# Antibody Fv mutations against COX assembly mitochondrial protein

Target, COX assembly mitochondrial protein: MDSANPDDFLRHVEKDVLIPKIMREKARVLCSDKVEVFTKCCQENGILMPVKCRSENAALKECLIAHYKDPALFEECKQEYLKEREEFRKTGIPLKKRQQQKEANSI

Starting Fv, heavy (HC) and light (LC) chains, each numbered sequentially: VH: QVQLVESGGGLIQPGGSLRLSCAASGFTFSKSGMSWVRQAPGKGLEWVSVISSSGNTYYADSVKGRFTISRDNSKNTLYLQMNSLRAEDTAVYYCARDSVLTRSFDYWGQGTLVTVSS VL: QSALTQPPSASGSPGQSVTISCTGTSSDVISLGLLSWYQQHPGKAPKLMIYEASKRPSGVPDRFSGSKSGNTASLTVSGLQAEDEADYYCSSYISSLNAYVFGGGTKLTVL

Predicted complex (target, then binder):
């Protein structure tokens, strides 16, 4: 473990759980066009969707995997996470509470 | 403070070539995506090209095969090589910082004018 | 071939609210959850006003707000001021093409 800056240090849970969770959430937004296509197909075909919507599911999976493997997305999610961690260290206010305050100020 | 400064614009004849540069400062250039966006005189914005922090490149159909985006992270500089220029390429060319996370352009340069005319 | 349609103009008086629409085509390729709004004054570079449909960057006044419903995103400018007179563009990302698209722009006039 070699770190020149303590603030750049990532714990195992941060690297292996928390940042990947952020990535999964963002990947669904980034692939939302394919999510909508697959969801519409499932709604139209009901119980037959595993057969009738196979190509739509494959396109969605391909999109999600491409983003999940993208080092650029990991780096930006990491930077977003580190900003949140630093803000919590300064204020003691968790992200959930700050988002509620930010949304209230926006409206 | 983020700063983006375009250069290399000018007057060129149809079929000619031109290379634009964008000097970046105030952020870690190597960890950011970058885009070129253009605006023809009196017209709207048109996205041209993007290069990710990992080096992946994508182009608008109108410029595919003629334009090449590149970056030199050691010089904090973004480039756009424009070949086989046409009159419809006449525009102000902006470089913009791109986010793969938000798919938006949060900082823009002031632009450089490219005029393609006989 | 813009997949995002904006009205060419909008207007309002000082202190009023104005809403600018941005409508995706009926195609399944546009995600309004990634929609952004840009303000451009004459002779100036665009400025990001709204990202991810409704989020406001630091330094953008809270009288600018974004929303979406169905296939339409909206930018609302409340408490209209003279300096809000500008061109406004929506933009989104098309994942199947790895490409951005801009709307045609809306000229906002403050009466």
């Amino acid at each position: 473990m070699d770190s020149a800056n303590p603030d750049d240090f990532l714990r195992h849970v941060e690297k292996d759980v928390l940042i990947p969770k952020i990535m999964r959430e963002k990947a669904r937004v980034l692939c939302s066009d394919k999510v909508e296509v697959f969801t519409k197909c499932c709604q139209e075909n009901g119980i037959l969707m595993p057969v009738k919507c196979r190509s739509e599911n494959a396109a969605l999976k391909e999109c999600l995997i491409a983003h999940y493997k993208d080092p650029a997305l990991f780096e930006e999610c990491k930077q977003e996470y580190l900003k949140e961690r630093e803000e919590f260290r300064k204020t003691g206010i968790p992200l959930k509470k700050r988002q509620q305050q930010k949304e209230a100020n926006s409206i | 403070q983020v700063q983006l400064v375009e250069s290399g614009g000018g007057l060129i004849q149809p079929g000619g070539s031109l290379r634009l540069s964008c000097a970046a400062s105030g952020f870690t250039f190597s960890k950011s995506g970058m885009s070129w966006v253009r605006q023809a005189p009196g017209k709207g914005l048109e996205w041209v090209s993007v290069i990710s922090s990992s080096g992946n490149t994508y182009y608008a159909d109108s410029v595919k095969g003629r334009f090449t985006i590149s970056r030199d992270n050691s010089k904090n500089t973004l480039y756009l090589q424009m070949n086989s220029l046409r009159a419809e390429d006449t525009a102000v060319y902006y470089c913009a910082r791109d986010s793969v996370l938000t798919r938006s352009f949060d900082y823009w340069g002031q632009g450089t004018l490219v005029t393609v005319s006989s | 071939q813009s997949a995002l349609t904006q009205p060419p103009s909008a207007s309002g008086s000082p202190g009023q609210s104005v809403t600018i629409s941005c409508t995706g085509t009926s195609s399944d390729v546009i995600s309004l959850g990634l929609l952004s709004w840009y303000q451009q004054h004459p002779g100036k570079a665009p400025k990001l006003m709204i990202y991810e449909a409704s989020k406001r960057p630091s330094g953008v006044p809270d009288r600018f707000s974004g929303s979406k419903s169905g296939n339409t995103a909206s930018l609302t400018v409340s408490g209209l001021q003279a300096e809000d007179e500008a061109d406004y563009y929506c933009s989104s990302y098309i994942s199947s093409l790895n490409a951005y698209v801009f709307g045609g722009g809306t000229k906002l006039t403050v009466l």

All structures and binding outcomes here are computed rather than measured.

## Step 1. HC D98L/L101T

With HC D98L/L101T, predicted binding falls sharply. In the starting design, HC D98 only grazes target E76, while HC L101 rests against target K26, E76 and E80 and hydrogen-bonds to E76 through its backbone. The variant has no reliable pose, and the effects of removing a charge and shortening the leucine cannot be separated.

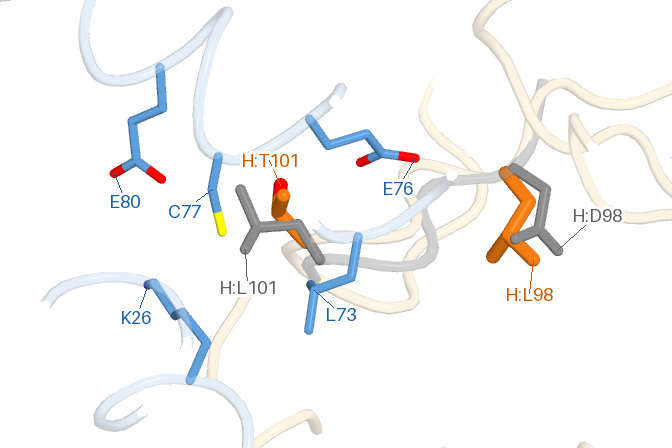
HC D98L/L101T overlaid on the earlier pose near target K26, E76 and E80, with old side chains gray, new ones orange and target residues blue. Each close-up shows one of several predicted models, with close polar atoms joined by dashes; the text goes by what most predictions agree on, which may be fewer bonds.

## Step 2. LC S95N

The binding prediction for LC S95N is a gain. The serine hydrogen-bonds to target D33 and K34; asparagine keeps the D33 bond and trades K34 for the backbone of target L30. Its longer amide plausibly bridges these sites more easily. This variant becomes the incumbent.

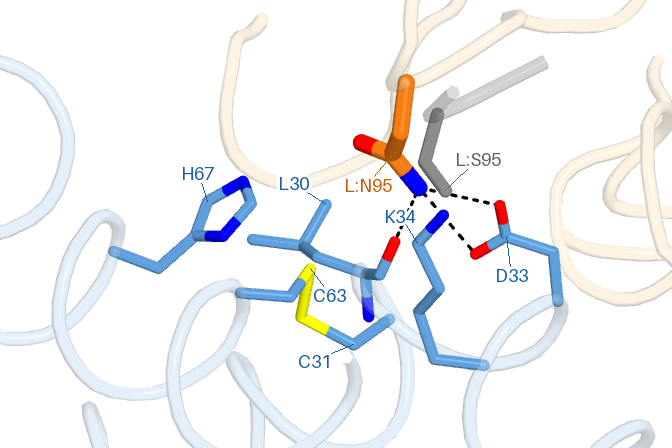
LC S95N with target L30, D33 and K34.

## Step 3. HC S53D, LC D28P

For HC S53D with LC D28P, the model returns greatly impaired binding. HC S53 lies at the fringe of target A72, and LC D28 has no consistent contact in the incumbent. With no dependable pose for the variant, added charge and proline's backbone constraint both remain possible causes.

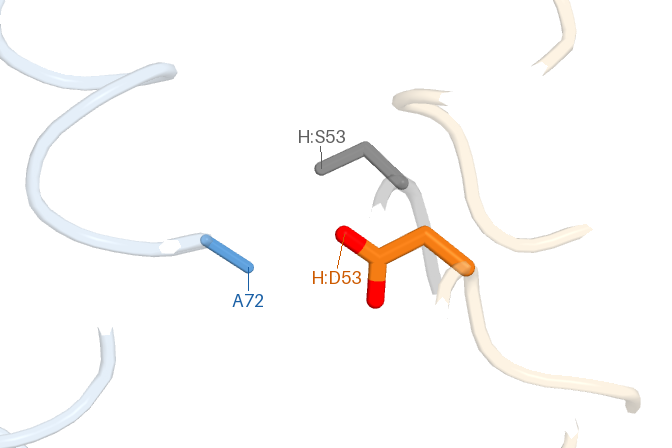
HC S53D beside target A72.

## Step 4. HC F29R/S99V

Given HC F29R/S99V, expected binding is much diminished, and the complex cannot be placed confidently. Valine lacks the hydroxyl with which HC S99 bonds to target E76. HC F29 makes no lasting target contact, but this phenylalanine typically supports CDR-H1 from within, so arginine may disturb the loop.

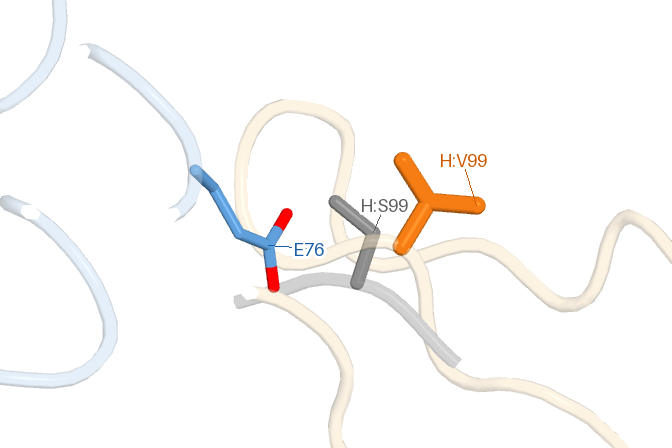
HC S99V overlaid on the earlier pose beside target E76.

## Step 5. HC N56S

With HC N56S, the Fv may well bind about as before. Neither side chain at this CDR-H2 position engages the target consistently, which probably explains the indifference. The incumbent keeps its asparagine.

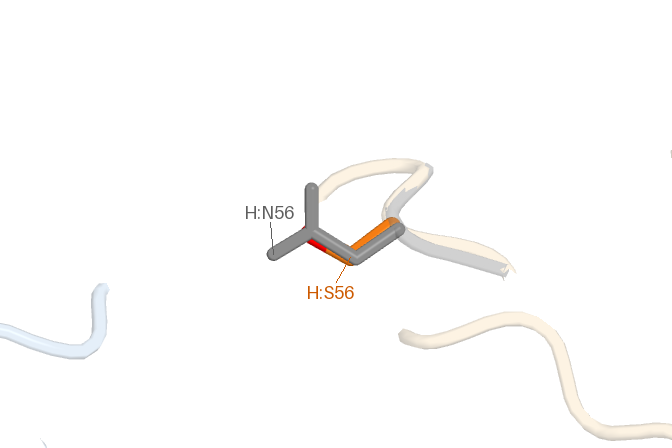
HC N56S, with no target residue near enough to draw.

## Step 6. HC L101S, LC G33I

HC L101S with LC G33I is predicted to bind better and becomes the incumbent. HC S101 gives up leucine's contact with target L73 but retains K26 packing and the backbone bond to E76. It also adds a side-chain hydrogen bond to E76, a natural pairing of hydroxyl and carboxylate. LC I33, like the glycine, only skims target V29 and S32.

The pose shifts, and LC E52 forms a salt bridge with target K26. HC V100 stops packing against target E76, HC R103 loses a hydrogen bond to target H67, and LC L34 leaves target L30. Neither mutation can be credited alone.

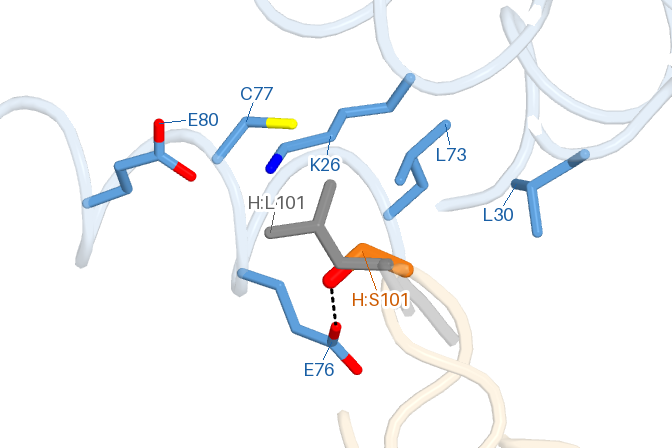
HC L101S with target K26, L73, E76 and E80.

## Step 7. HC S101T, LC E52Q

For HC S101T with LC E52Q, computed binding drops steeply, leaving no credible pose. Threonine retains a hydroxyl but adds a methyl group where HC S101 meets target K26 and E76. Glutamine removes the charge that pairs LC E52 with K26. Either change could be responsible.

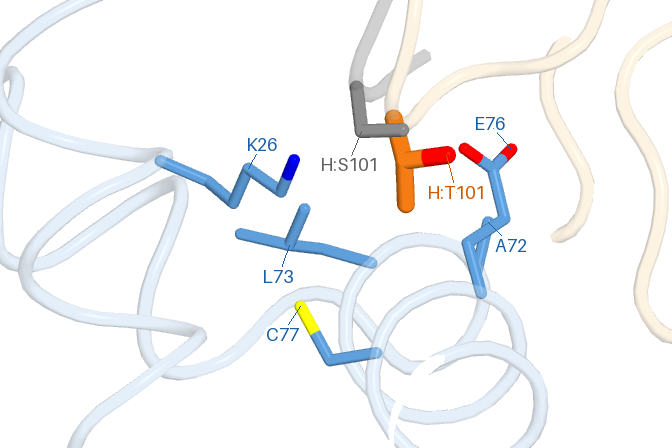
HC S101T overlaid on the earlier pose near target K26 and E76.

## Step 8. HC K31P, LC N95S

The modelled outcome for HC K31P with LC N95S is a loss. HC P31 still touches target E75 but forfeits lysine's salt bridge, while also removing a like charge near target K78. LC S95 bonds to target D33 without asparagine's packing there or its bond to the L30 backbone. LC L34 regains target L30, apparently too little to offset these losses.

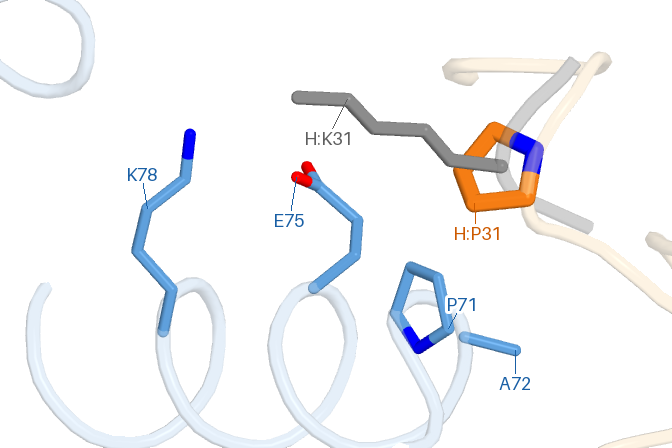
HC K31P with target E75 and K78.

## Step 9. HC K31Q/V100F

For HC K31Q/V100F, the model reports severely impaired binding and no trustworthy pose. Glutamine cannot reproduce the salt bridge from HC K31 to target E75. HC V100 fits against target A72 and L73 and bonds through its backbone to E76, an arrangement that a bulky ring might disrupt.

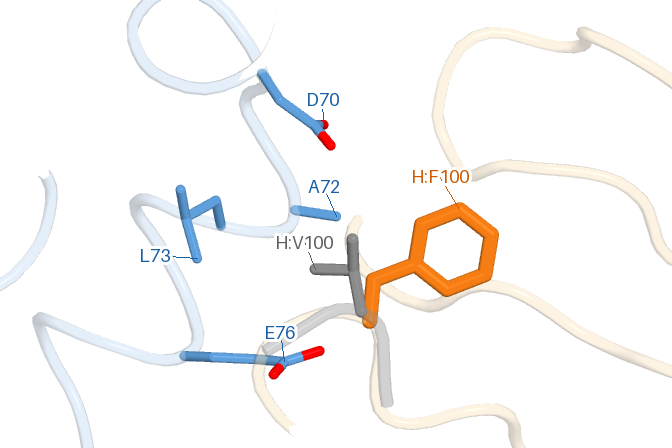
HC V100F overlaid on the earlier pose near target A72, L73 and E76.

## Step 10. LC L35V/N95S

Given LC L35V/N95S, the model expects diminished binding. LC 35 has no persistent target contact as leucine or valine. LC S95 now only brushes target D33, losing asparagine's bonds to D33 and the L30 backbone. This agrees with step 2, although valine could contribute indirectly.

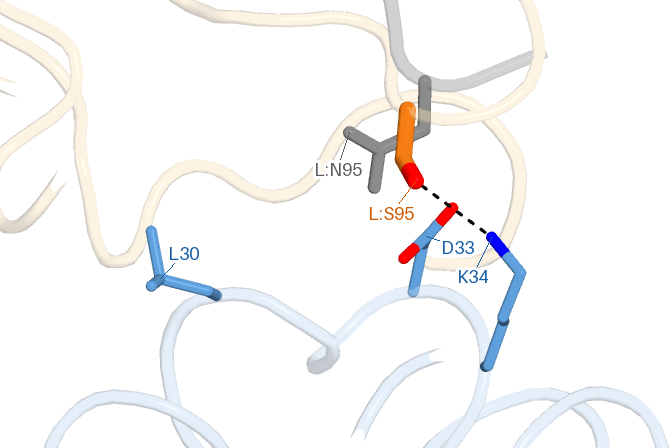
LC N95S with target L30, D33 and K34.

## Step 11. HC S99A/R103S

With HC S99A/R103S, the Fv is predicted to bind far less avidly. Alanine removes the hydroxyl bonded to target E76, and serine probably falls short of target L30, against which HC R103 packs. No convincing pose emerges to distinguish these effects.

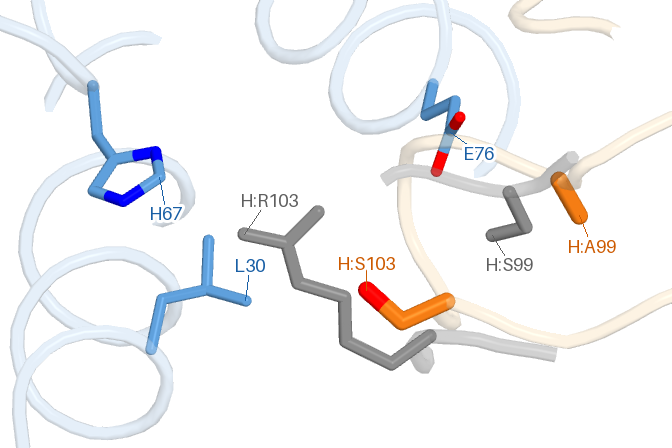
HC S99A/R103S overlaid on the earlier pose near target L30, H67 and E76.

## Step 12. HC D98E/S99V

HC D98E/S99V is predicted to bind better and becomes the incumbent. HC E98 remains marginal to target E76, while HC V99 replaces serine's hydrogen bond with packing against E76. The pose moves: HC S53 gains a bond to the target A72 backbone, HC V100 loses target A72 and L73, and the bridge from LC E52 to target K26 disappears.

These exchanges do not clearly explain the gain. They show that the HC 99 hydroxyl is dispensable here, which suggests HC F29R as the likelier problem in step 4.

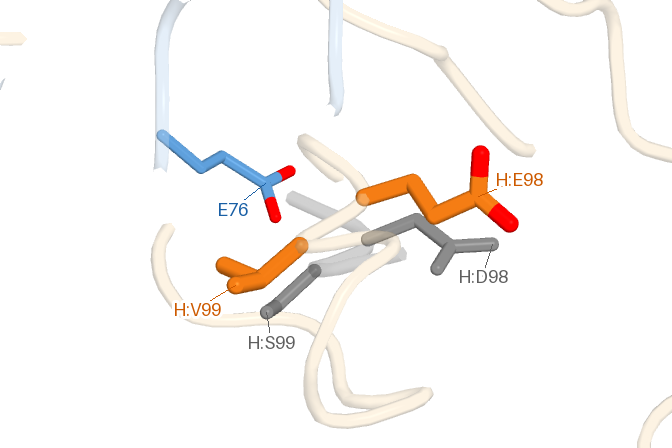
HC D98E/S99V beside target E76.

## Step 13. HC S101L, LC N95S

With HC S101L and LC N95S, predicted binding declines markedly. HC L101 adds packing against target L73, E76 and E80 but lacks serine's side-chain bond to E76. LC S95 bonds to target K34 instead of D33 and the L30 backbone. Elsewhere, LC V29 meets target D33, LC S31 bonds to target S32, and LC L34 touches target L30. The broader contact seemingly cannot replace the lost hydrogen bonds.

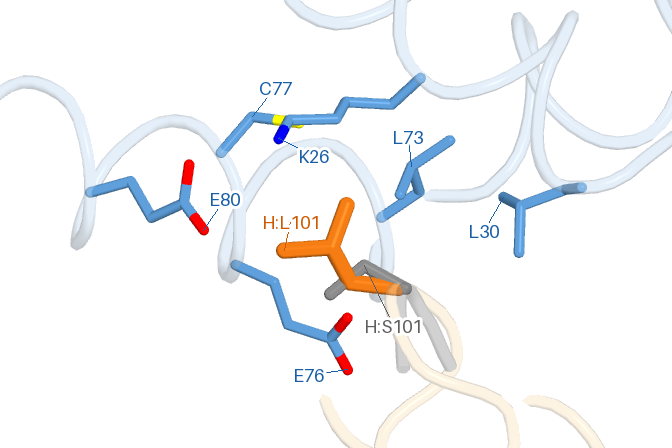
HC S101L with target K26, L73, E76 and E80.

## Step 14. HC S53D, LC L34G

The prediction for HC S53D with LC L34G is a large loss, without a secure pose. HC S53 bonds to target D70 and the A72 backbone, so aspartate would probably face repulsion from D70. Glycine also removes the side chain with which LC L34 contacts target V29.

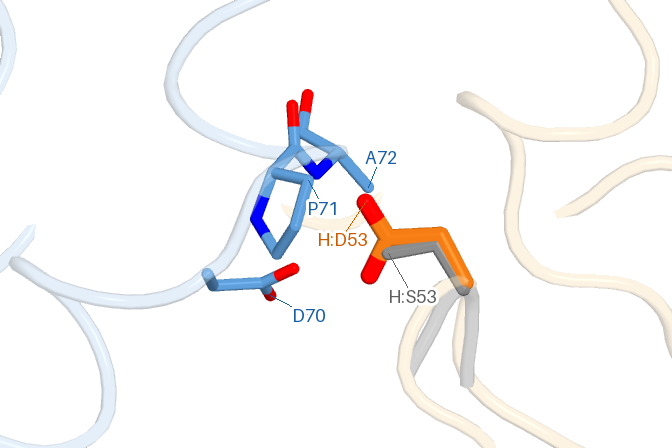
HC S53D overlaid on the earlier pose near target D70, P71 and A72.

## Step 15. HC S101Y

For HC S101Y, the model gives greatly impaired binding and no reliable pose. Tyrosine carries its hydroxyl on a large ring, which probably cannot fit between target K26 and E76 while preserving serine's hydrogen bonds to E76.

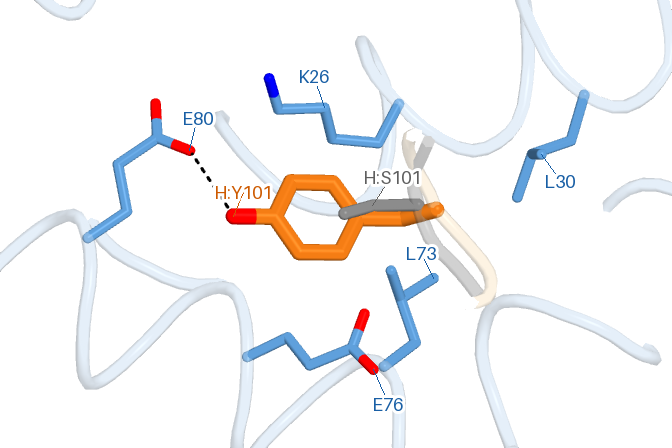
HC S101Y overlaid on the earlier pose near target K26, L73 and E76.

## Final design and target preferences

The best design comes from step 12 and carries HC D98E/S99V/L101S and LC G33I/S95N. It has a confidently modelled interface and is predicted to bind far better than the starting Fv.

Final sequence: VH: QVQLVESGGGLIQPGGSLRLSCAASGFTFSKSGMSWVRQAPGKGLEWVSVISSSGNTYYADSVKGRFTISRDNSKNTLYLQMNSLRAEDTAVYYCAREVVSTRSFDYWGQGTLVTVSS VL: QSALTQPPSASGSPGQSVTISCTGTSSDVISLILLSWYQQHPGKAPKLMIYEASKRPSGVPDRFSGSKSGNTASLTVSGLQAEDEADYYCSSYINSLNAYVFGGGTKLTVL

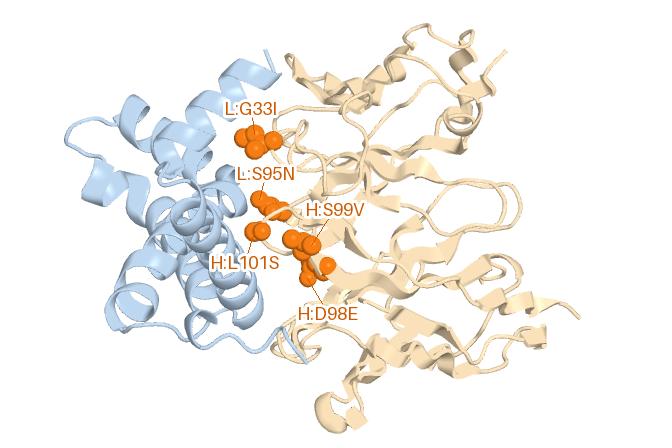
The final complex, with the target pale blue, the binder pale orange and side chains differing from the start as orange spheres.

The predictions favor compact CDR-H3 residues around target E76: valine packing at HC 99, backbone hydrogen bonds from HC 100 and 101, and a small hydroxyl at HC 101. At LC 95 they favor asparagine, bridging target D33 and the L30 backbone; this is the only gain isolated by a single mutation.

On evidence from paired mutations, they also favor keeping a positive charge at HC 31 for target E75, a small neutral donor at HC 53 for target D70 and A72, arginine at HC 103 against target L30, and a hydrophobic LC 34 against target V29. They disfavor tyrosine at HC 101 and serine at LC 95 and, less certainly, threonine at HC 101, a ring at HC 100, arginine at HC 29 and an acid at HC 53.